The target was an IS110 family transposase from Gammaproteobacteria, or possibly one domain of it. The binding site spanned a set of strands, with both nonpolar and acidic residues, and the loops and helices around them.

Target sequence: MNHVTLLGIDLAKDVFQLHGVNENGKKILGKKICRTELPQFSANLPPCKIAMEACGSSNYWARKFLSYGHEVSQISPHHVKPFVQGNKNDKNDAKAISIAAR

The starting design was an 86-residue minibinder that met this site mainly through its third helix.

Starting sequence: MSARRRRRLREILSEVDDFLEDAMREAIRGLSPRLKRRAWREARRAARHLRRLARRMFERGNPRVLAEMRVLAFFLARRIAREVAQ

Structure prediction before any mutation:
């Protein structure tokens, strides 16, 4: 089945980057979308899991996506900064970033 | 671990490396050659983290390891590009 099961959204400043994959990890959606277009696009998207980094606006978007029937995961910025602190070991590694293992 | 499972894990780890490479190429588009070199240095560090995570997910029987790793590579690559550009 070739439909989006997991959608990553980079909530950038003005233009959001969308990265949708099927269950096997094949990219099937890649696009830039502006803030005003995202509500209608996501509302028309069949229910799937949406992932985004936690940020100042992510709670707002999470509520909207939930209202459209999607599942939502928010990723802590600390868990997506593998080079934060530039330190000597893997304590900052990405194992806590697993969206599904949570 | 059986030989079949070891082979599957190697395939998954190879895919994860490719996911990060592809995501990095898109994320660093437009950066200067100097910033691209910094970004690729950070990407090698990120690749080690991603492979470790993918191995643990595989060992726990997660059926969605490739999908989750591809989206995670997307987030990491864009984060790296932004950090080196600051």
């Amino acid at each position: 089945m070739n439909h989006v099961t997991l959608l990553g959204i980079d909530l950038a400043k003005d233009v959001f980057q969308l990265h949708g994959v099927n269950e096997n990890g094949k990219k099937i959606l890649g696009k830039k979308i502006c803030r005003t277009e995202l509500p209608q696009f996501s509302a028309n998207l069949p229910p799937c899991k949406i992932a985004m980094e936690a940020c100042g606006s992510s709670n707002y978007w999470a509520r909207k996506f939930l209202s459209y029937g999607h599942e939502v995961s928010q990723i802590s910025p600390h868990h997506v900064k593998p080079f934060v602190q530039g330190n000597k070991n893997d304590k900052n590694d990405a194992k806590a970033i697993s969206i599904a293992a949570r | 671990m059986s030989a079949r499972r070891r082979r599957r894990l190697r395939e998954i780890l190879s895919e994860v490396d490719d996911f990060l490479e592809d995501a990095m190429r898109e994320a660093i588009r437009g950066l200067s050659p100097r910033l691209k070199r910094r970004a690729w240095r950070e990407a090698r560090r990120a690749a080690r983290h991603l492979r470790r995570l993918a191995r643990r997910m595989f060992e726990r029987g997660n059926p969605r390891v490739l999908a989750e790793m591809r989206v995670l590579a997307f987030f990491l690559a864009r984060r790296i590009a932004r950090e080196v550009a600051q």

All structures and binding effects described here were inferred by computation, and none was observed experimentally. Each trial mutated the parent, meaning the best design up to that point.

## Trial 1: Ala67Ser

When Ala67Ser was applied to the binder, predicted binding stayed about flat. In the third helix, Ala67 only grazed target Leu6 and the stretch from Val21 to Gly25, and serine did much the same. Its hydroxyl found no hydrogen-bond partner, and the parent was kept.

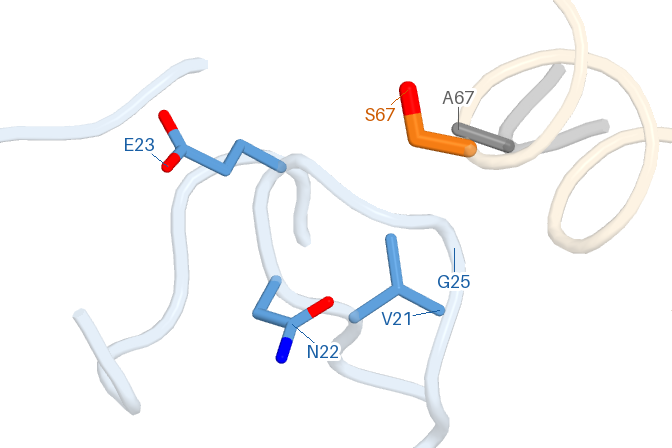
Ala67Ser near target Val21, Asn22, Glu23 and Gly25, with the old side chain in gray, the new one in orange and target residues in blue. Dashes in these pictures mark polar contacts in a single prediction; a bond that most other predictions lack is treated as absent in the text.

## Trial 2: Glu26Arg

Following Glu26Arg, the binder was predicted to bind less tightly. Glu26, in the first helix, had no lasting target contact, whereas arginine put a positive charge near target Lys27. Repulsion probably outweighed a new contact between binder Ala46 and target Phe83, and glutamate stayed.

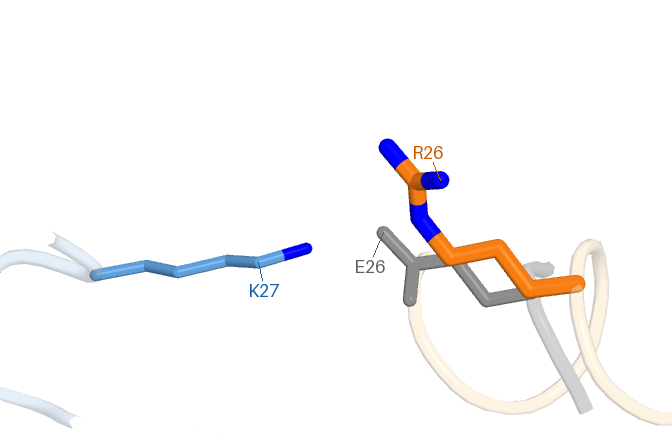
Glu26Arg beside target Lys27.

## Trial 3: Met57Arg and Arg78Ser

In silico, Met57Arg with Arg78Ser lowered affinity sharply. Position 57, in the second helix, went from no stable contact to brushing the target's C-terminus. In the third helix, Arg78 had lain against target Asp10 and Gln17 and formed a salt bridge with Asp10, while serine offered only a hydrogen bond to Asp10. The binder shifted, and its Glu68 and Phe74 lost contact with target Ala100 and Gly8, respectively. The lost salt bridge was a plausible cause, but the mutations were not separated, and both were discarded.

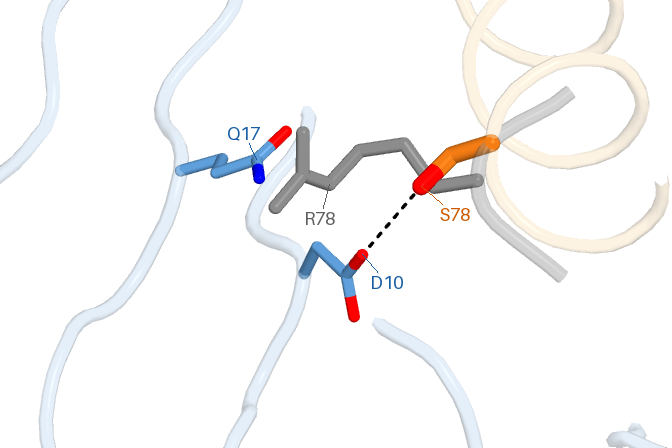
Arg78Ser with target Asp10 and Gln17.

## Trial 4: Arg70Met

Once Arg70Met was in place, the modelled binder held the target far more loosely. Arg70, in the third helix, had rested against target Val21 and Lys27 and hydrogen-bonded to the backbone of Gly25. Methionine cannot donate that bond, which may have mattered, but the variant could not be placed reliably on the target. It was dropped.

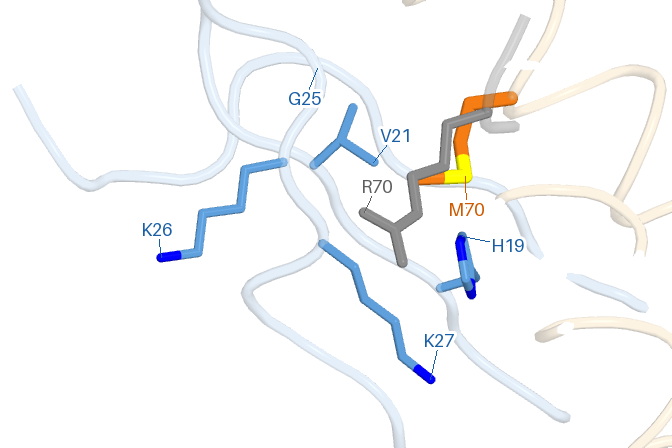
Arg70Met amid target His19, Val21, Gly25 and Lys27.

## Trial 5: Arg78Gln

With Arg78Gln applied, predicted binding fell steeply. Neutral glutamine merely skimmed target Asp10 and Lys13, the binder moved, and its Phe74 again left target Gly8. This single mutation suggested that the salt bridge to Asp10 helped hold the third helix in position. Arginine was retained.

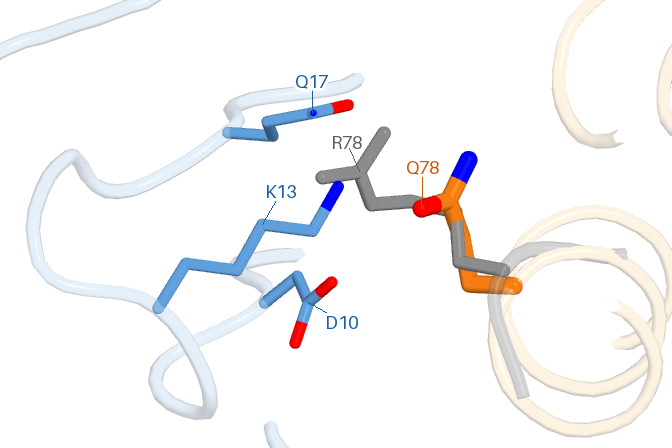
Arg78Gln near target Asp10, Lys13 and Gln17.

## Trial 6: Arg45Asn

After Arg45Asn, the binder was expected to bind more tightly. Arg45, in the second helix, had only brushed target Gly86, and asparagine made no persistent contact. Elsewhere, binder Arg79 no longer sat near the like charge of target Lys81, though binder Glu68 lost its packing against target Ala100. Reduced repulsion may have helped, but the contacts gave no firm explanation. This variant became the parent.

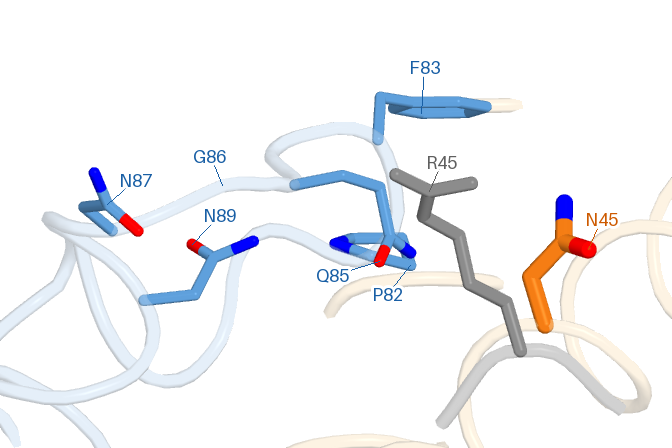
Arg45Asn near target Phe83, Gln85, Gly86 and Asn87.

## Trial 7: Asn45Ile

In silico, Asn45Ile reduced affinity. Unlike asparagine, isoleucine packed against target Phe83 and Val84, but the binder shifted as well. Added hydrophobic contact can cost more than it brings if it pulls the rest of an interface out of place, as may have happened here. Asn45 stayed.

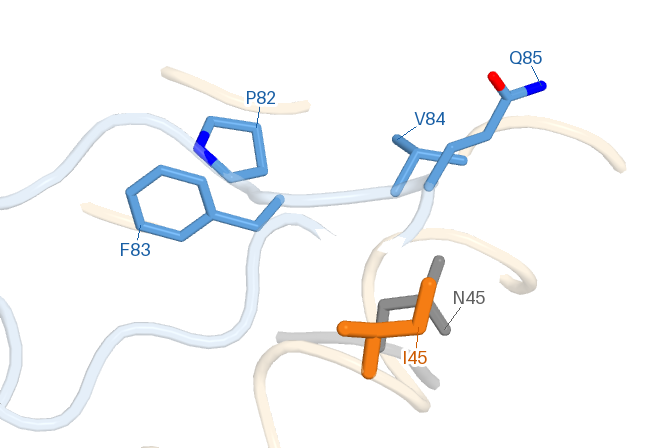
Asn45Ile beside target Phe83 and Val84.

## Trial 8: Arg79Tyr

Once it carried Arg79Tyr, the binder was predicted to bind more loosely. In the parent, this third-helix arginine formed a salt bridge with target Glu53 and touched Val80. Tyrosine lay against target Val80, Lys81 and Val84, and binder Glu42 and Asn45 also reached Val84. The broader contact apparently could not replace the charge pair, so the mutation was rejected.

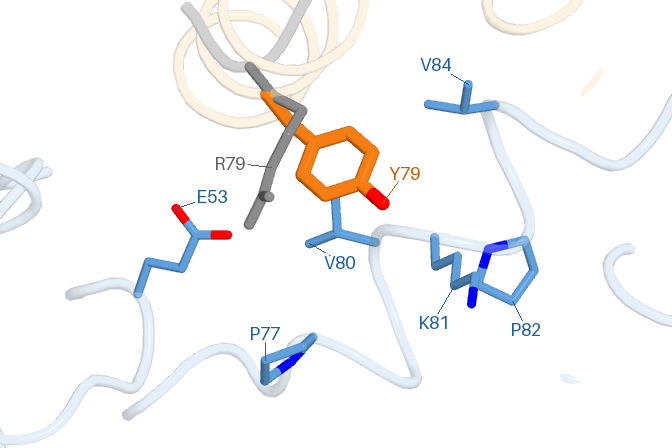
Arg79Tyr with target Glu53, Val80, Lys81 and Val84.

## Trial 9: Arg79Glu

When Arg79Glu was introduced, computed binding dropped heavily, and no dependable bound arrangement emerged. Glutamate would put a negative charge where arginine had paired with target Glu53. Losing that attraction with tyrosine had been costly, and turning it into repulsion was probably costlier. Arg79 remained.

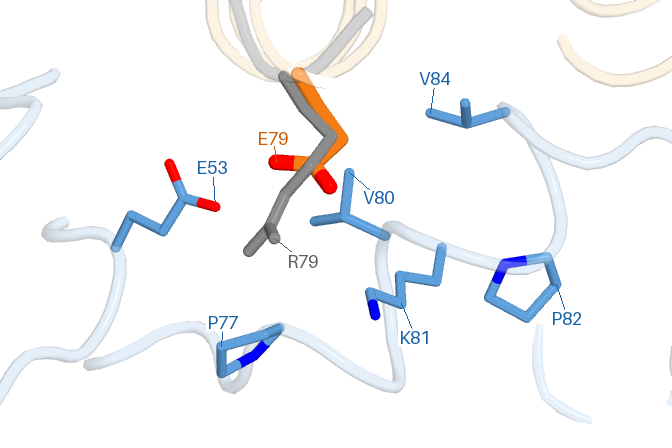
Arg79Glu near target Glu53, Val80 and Lys81.

## Trial 10: Val71Ala

Following Val71Ala, the binder was predicted to bind far less tightly. Val71, in the third helix, had nestled against target Leu6 and Val21. Alanine probably left this hydrophobic patch underfilled, although the complex was too uncertain to show it. The parent was unchanged.

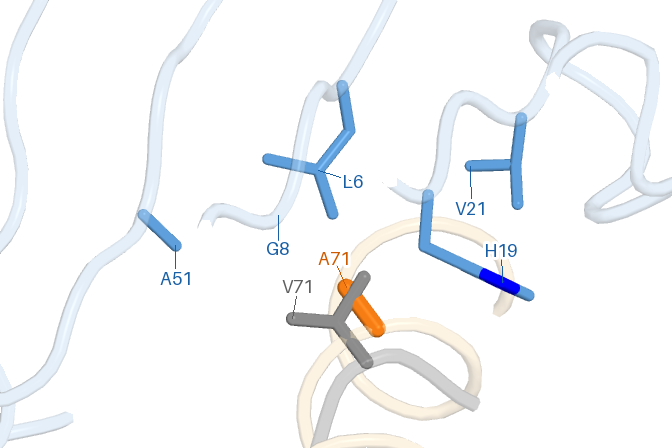
Val71Ala facing target Leu6 and Val21.

## Trial 11: Phe74Tyr

In silico, Phe74Tyr greatly weakened affinity. The Phe74 ring, also on the third helix, had lain across target Gly8, Asp10, Gln17 and His19. Glycine's lack of a side chain can leave room for a ring, but perhaps there was none here for an added hydroxyl. The variant had no trustworthy placement and was set aside.

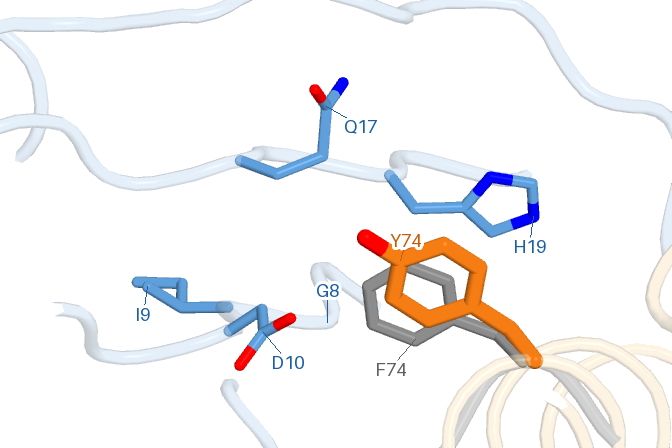
Phe74Tyr over target Gly8, Asp10, Gln17 and His19.

## Trial 12: Leu66Ala and Phe74Leu

With Leu66Ala and Phe74Leu installed, the modelled binder held the target much more loosely and could not be positioned with confidence. Leu66, in the third helix, had only grazed target Asn24 and Gly25, while Phe74 had covered the strands. Losing the flat ring seemed the likelier cause, though neither mutation was tested alone. Neither was kept.

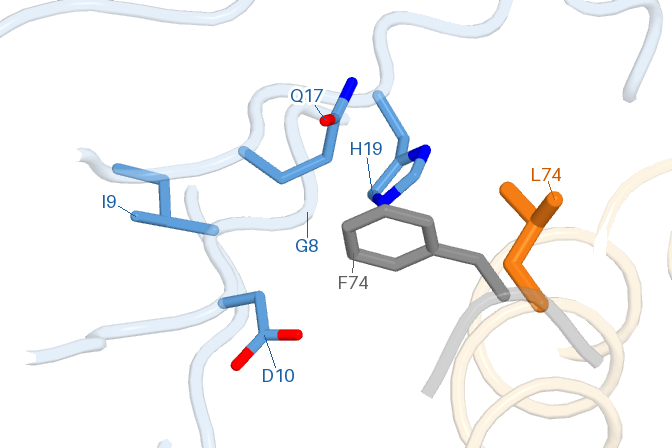
Phe74Leu over target Gly8, Asp10, Gln17 and His19.

## Trial 13: His49Tyr and Arg64Thr

When His49Tyr and Arg64Thr were applied together, predicted binding went up. His49, in the second helix, had made only glancing contact with target Asp93, whereas tyrosine hydrogen-bonded to the backbone of target His79 and packed against Pro82 and Phe83. In a binder loop, Arg64 had sat near the like charge of target Lys49. Threonine removed that repulsion and touched target Ala100. Either change could have helped, and both passed into the new parent.

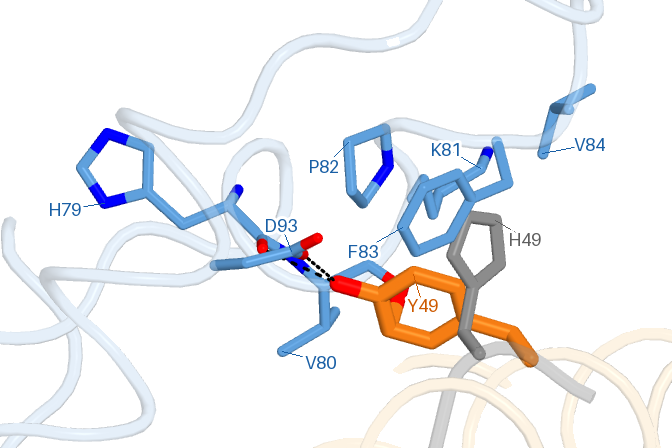
His49Tyr with target His79, Pro82, Phe83 and Asp93.

## Trial 14: Val71Leu

After Val71Leu, the binder was expected to bind much less tightly. Leucine still touched target Leu6 but traded Val21 for Gly8, and the binder shifted. Since the smaller alanine had also fared badly, this position seemed to need valine's particular size and shape. Val71 stayed.

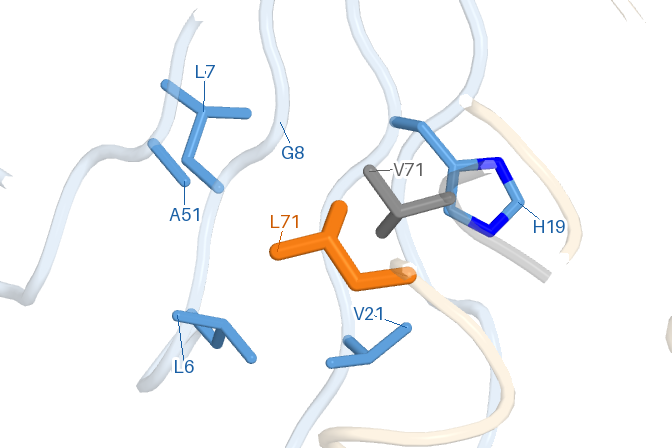
Val71Leu among target Leu6, Gly8 and Val21.

## Trial 15: Tyr49His

In silico, the reversion Tyr49His left affinity about the same. Histidine gave up tyrosine's contacts with target His79 and Pro82, but still packed against Phe83 and hydrogen-bonded to the backbone of Gly86. Because Thr64 was still present, this pointed to Arg64Thr as the main source of the gain in trial 13. The parent kept Tyr49.

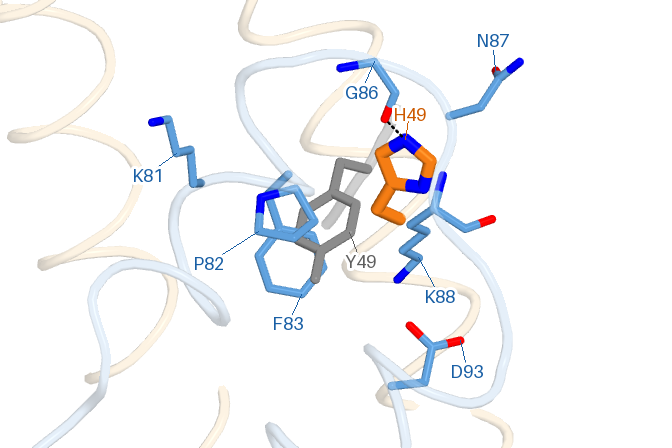
Tyr49His near target Pro82, Phe83 and Gly86.

## Trial 16: Arg70Ser

Once Arg70Ser was in place, the binder was predicted to bind far more tightly. Serine gave up arginine's contact with target Val21, but kept the hydrogen bond to the Gly25 backbone, packed against that residue and added a hydrogen bond to target His19.

Elsewhere, binder Phe19 reached target Gly25, and binder Glu26 and Arg52 formed salt bridges with target Lys27 and Asp93, respectively, although binder Val71 lost contact with target Val21. A short polar side chain probably let the binder settle closer while supplying hydrogen bonds that methionine could not. This variant became the parent.

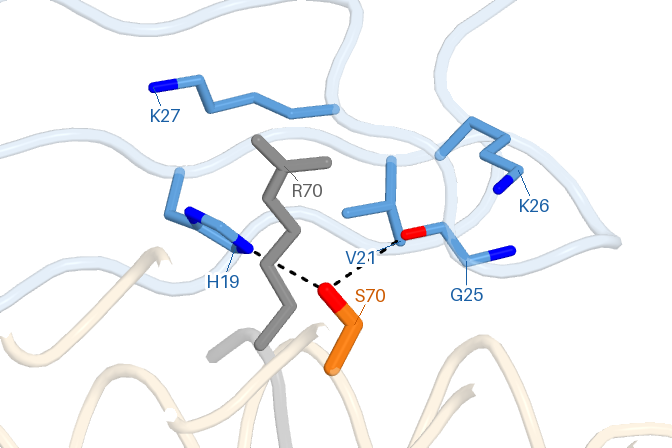
Arg70Ser with target His19, Val21 and Gly25.

## Trial 17: Phe19Met and Phe74Tyr

With Phe19Met and Phe74Tyr applied, predicted binding fell sharply. In the first helix, methionine touched target Gly25 as phenylalanine had. Tyr74 kept target Gln17 and His19 but lost Gly8 and Asp10. The binder shifted, and its second helix lost contacts with target Asp93 and Ala96. The earlier result for Phe74Tyr alone made it the likelier cause, though Phe19Met may have contributed. Both were discarded.

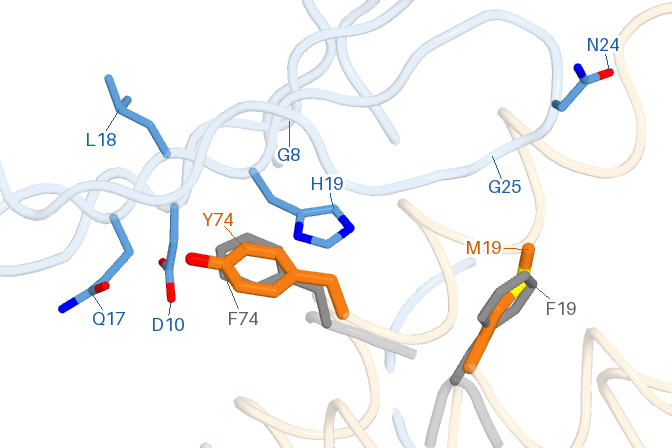
Phe74Tyr and Phe19Met with target Gly8, Asp10, Gln17, His19 and Gly25.

## The resulting design

The best design came from trial 16 and carried Arg45Asn, His49Tyr, Arg64Thr and Arg70Ser. It was predicted to bind far better than the starting design, with a confidently modelled interface.

Final sequence: MSARRRRRLREILSEVDDFLEDAMREAIRGLSPRLKRRAWREARNAARYLRRLARRMFERGNPTVLAEMSVLAFFLARRIAREVAQ

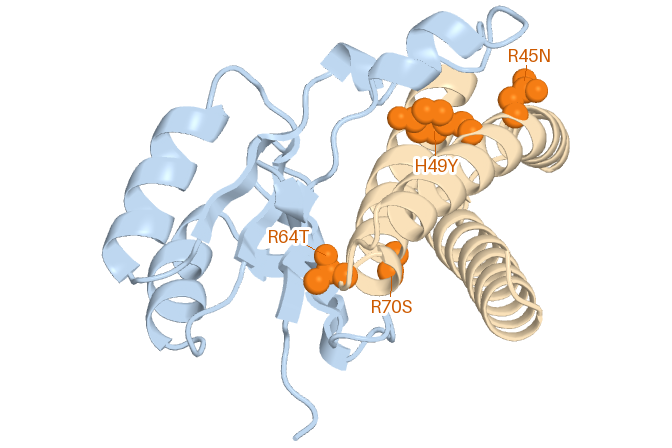
The final complex, with the target in pale blue, the binder in pale orange and the side chains that differ from the start as orange spheres.

## What the target wanted

The predictions favored a closely fitted third helix, with valine at binder position 71 against target Leu6 and phenylalanine at 74 over target Gly8. Binder Phe75 packed broadly against the strands, including target Ile9, Ala51, Met52 and Ile75, but was never varied.

They also favored positive charge facing target Asp10 and Glu53, supplied by binder Arg78, Arg79 and the untested Arg82. Binder Arg52, likewise untested, paired with target Asp90 and Asp93. At the edges, the preferred binder residues were a small hydrogen-bonding serine at 70, glutamate at 26, asparagine at 45 and, probably, neutral threonine at 64. Position 49 accepted tyrosine or histidine, and position 67 alanine or serine.

The predictions argued against resizing binder Val71, replacing Phe74, removing the charge of Arg78 or Arg79, and placing arginine near target Lys27 or Lys49. They also disfavored methionine at binder position 70 and isoleucine at 45, where extra packing came with a displaced binder.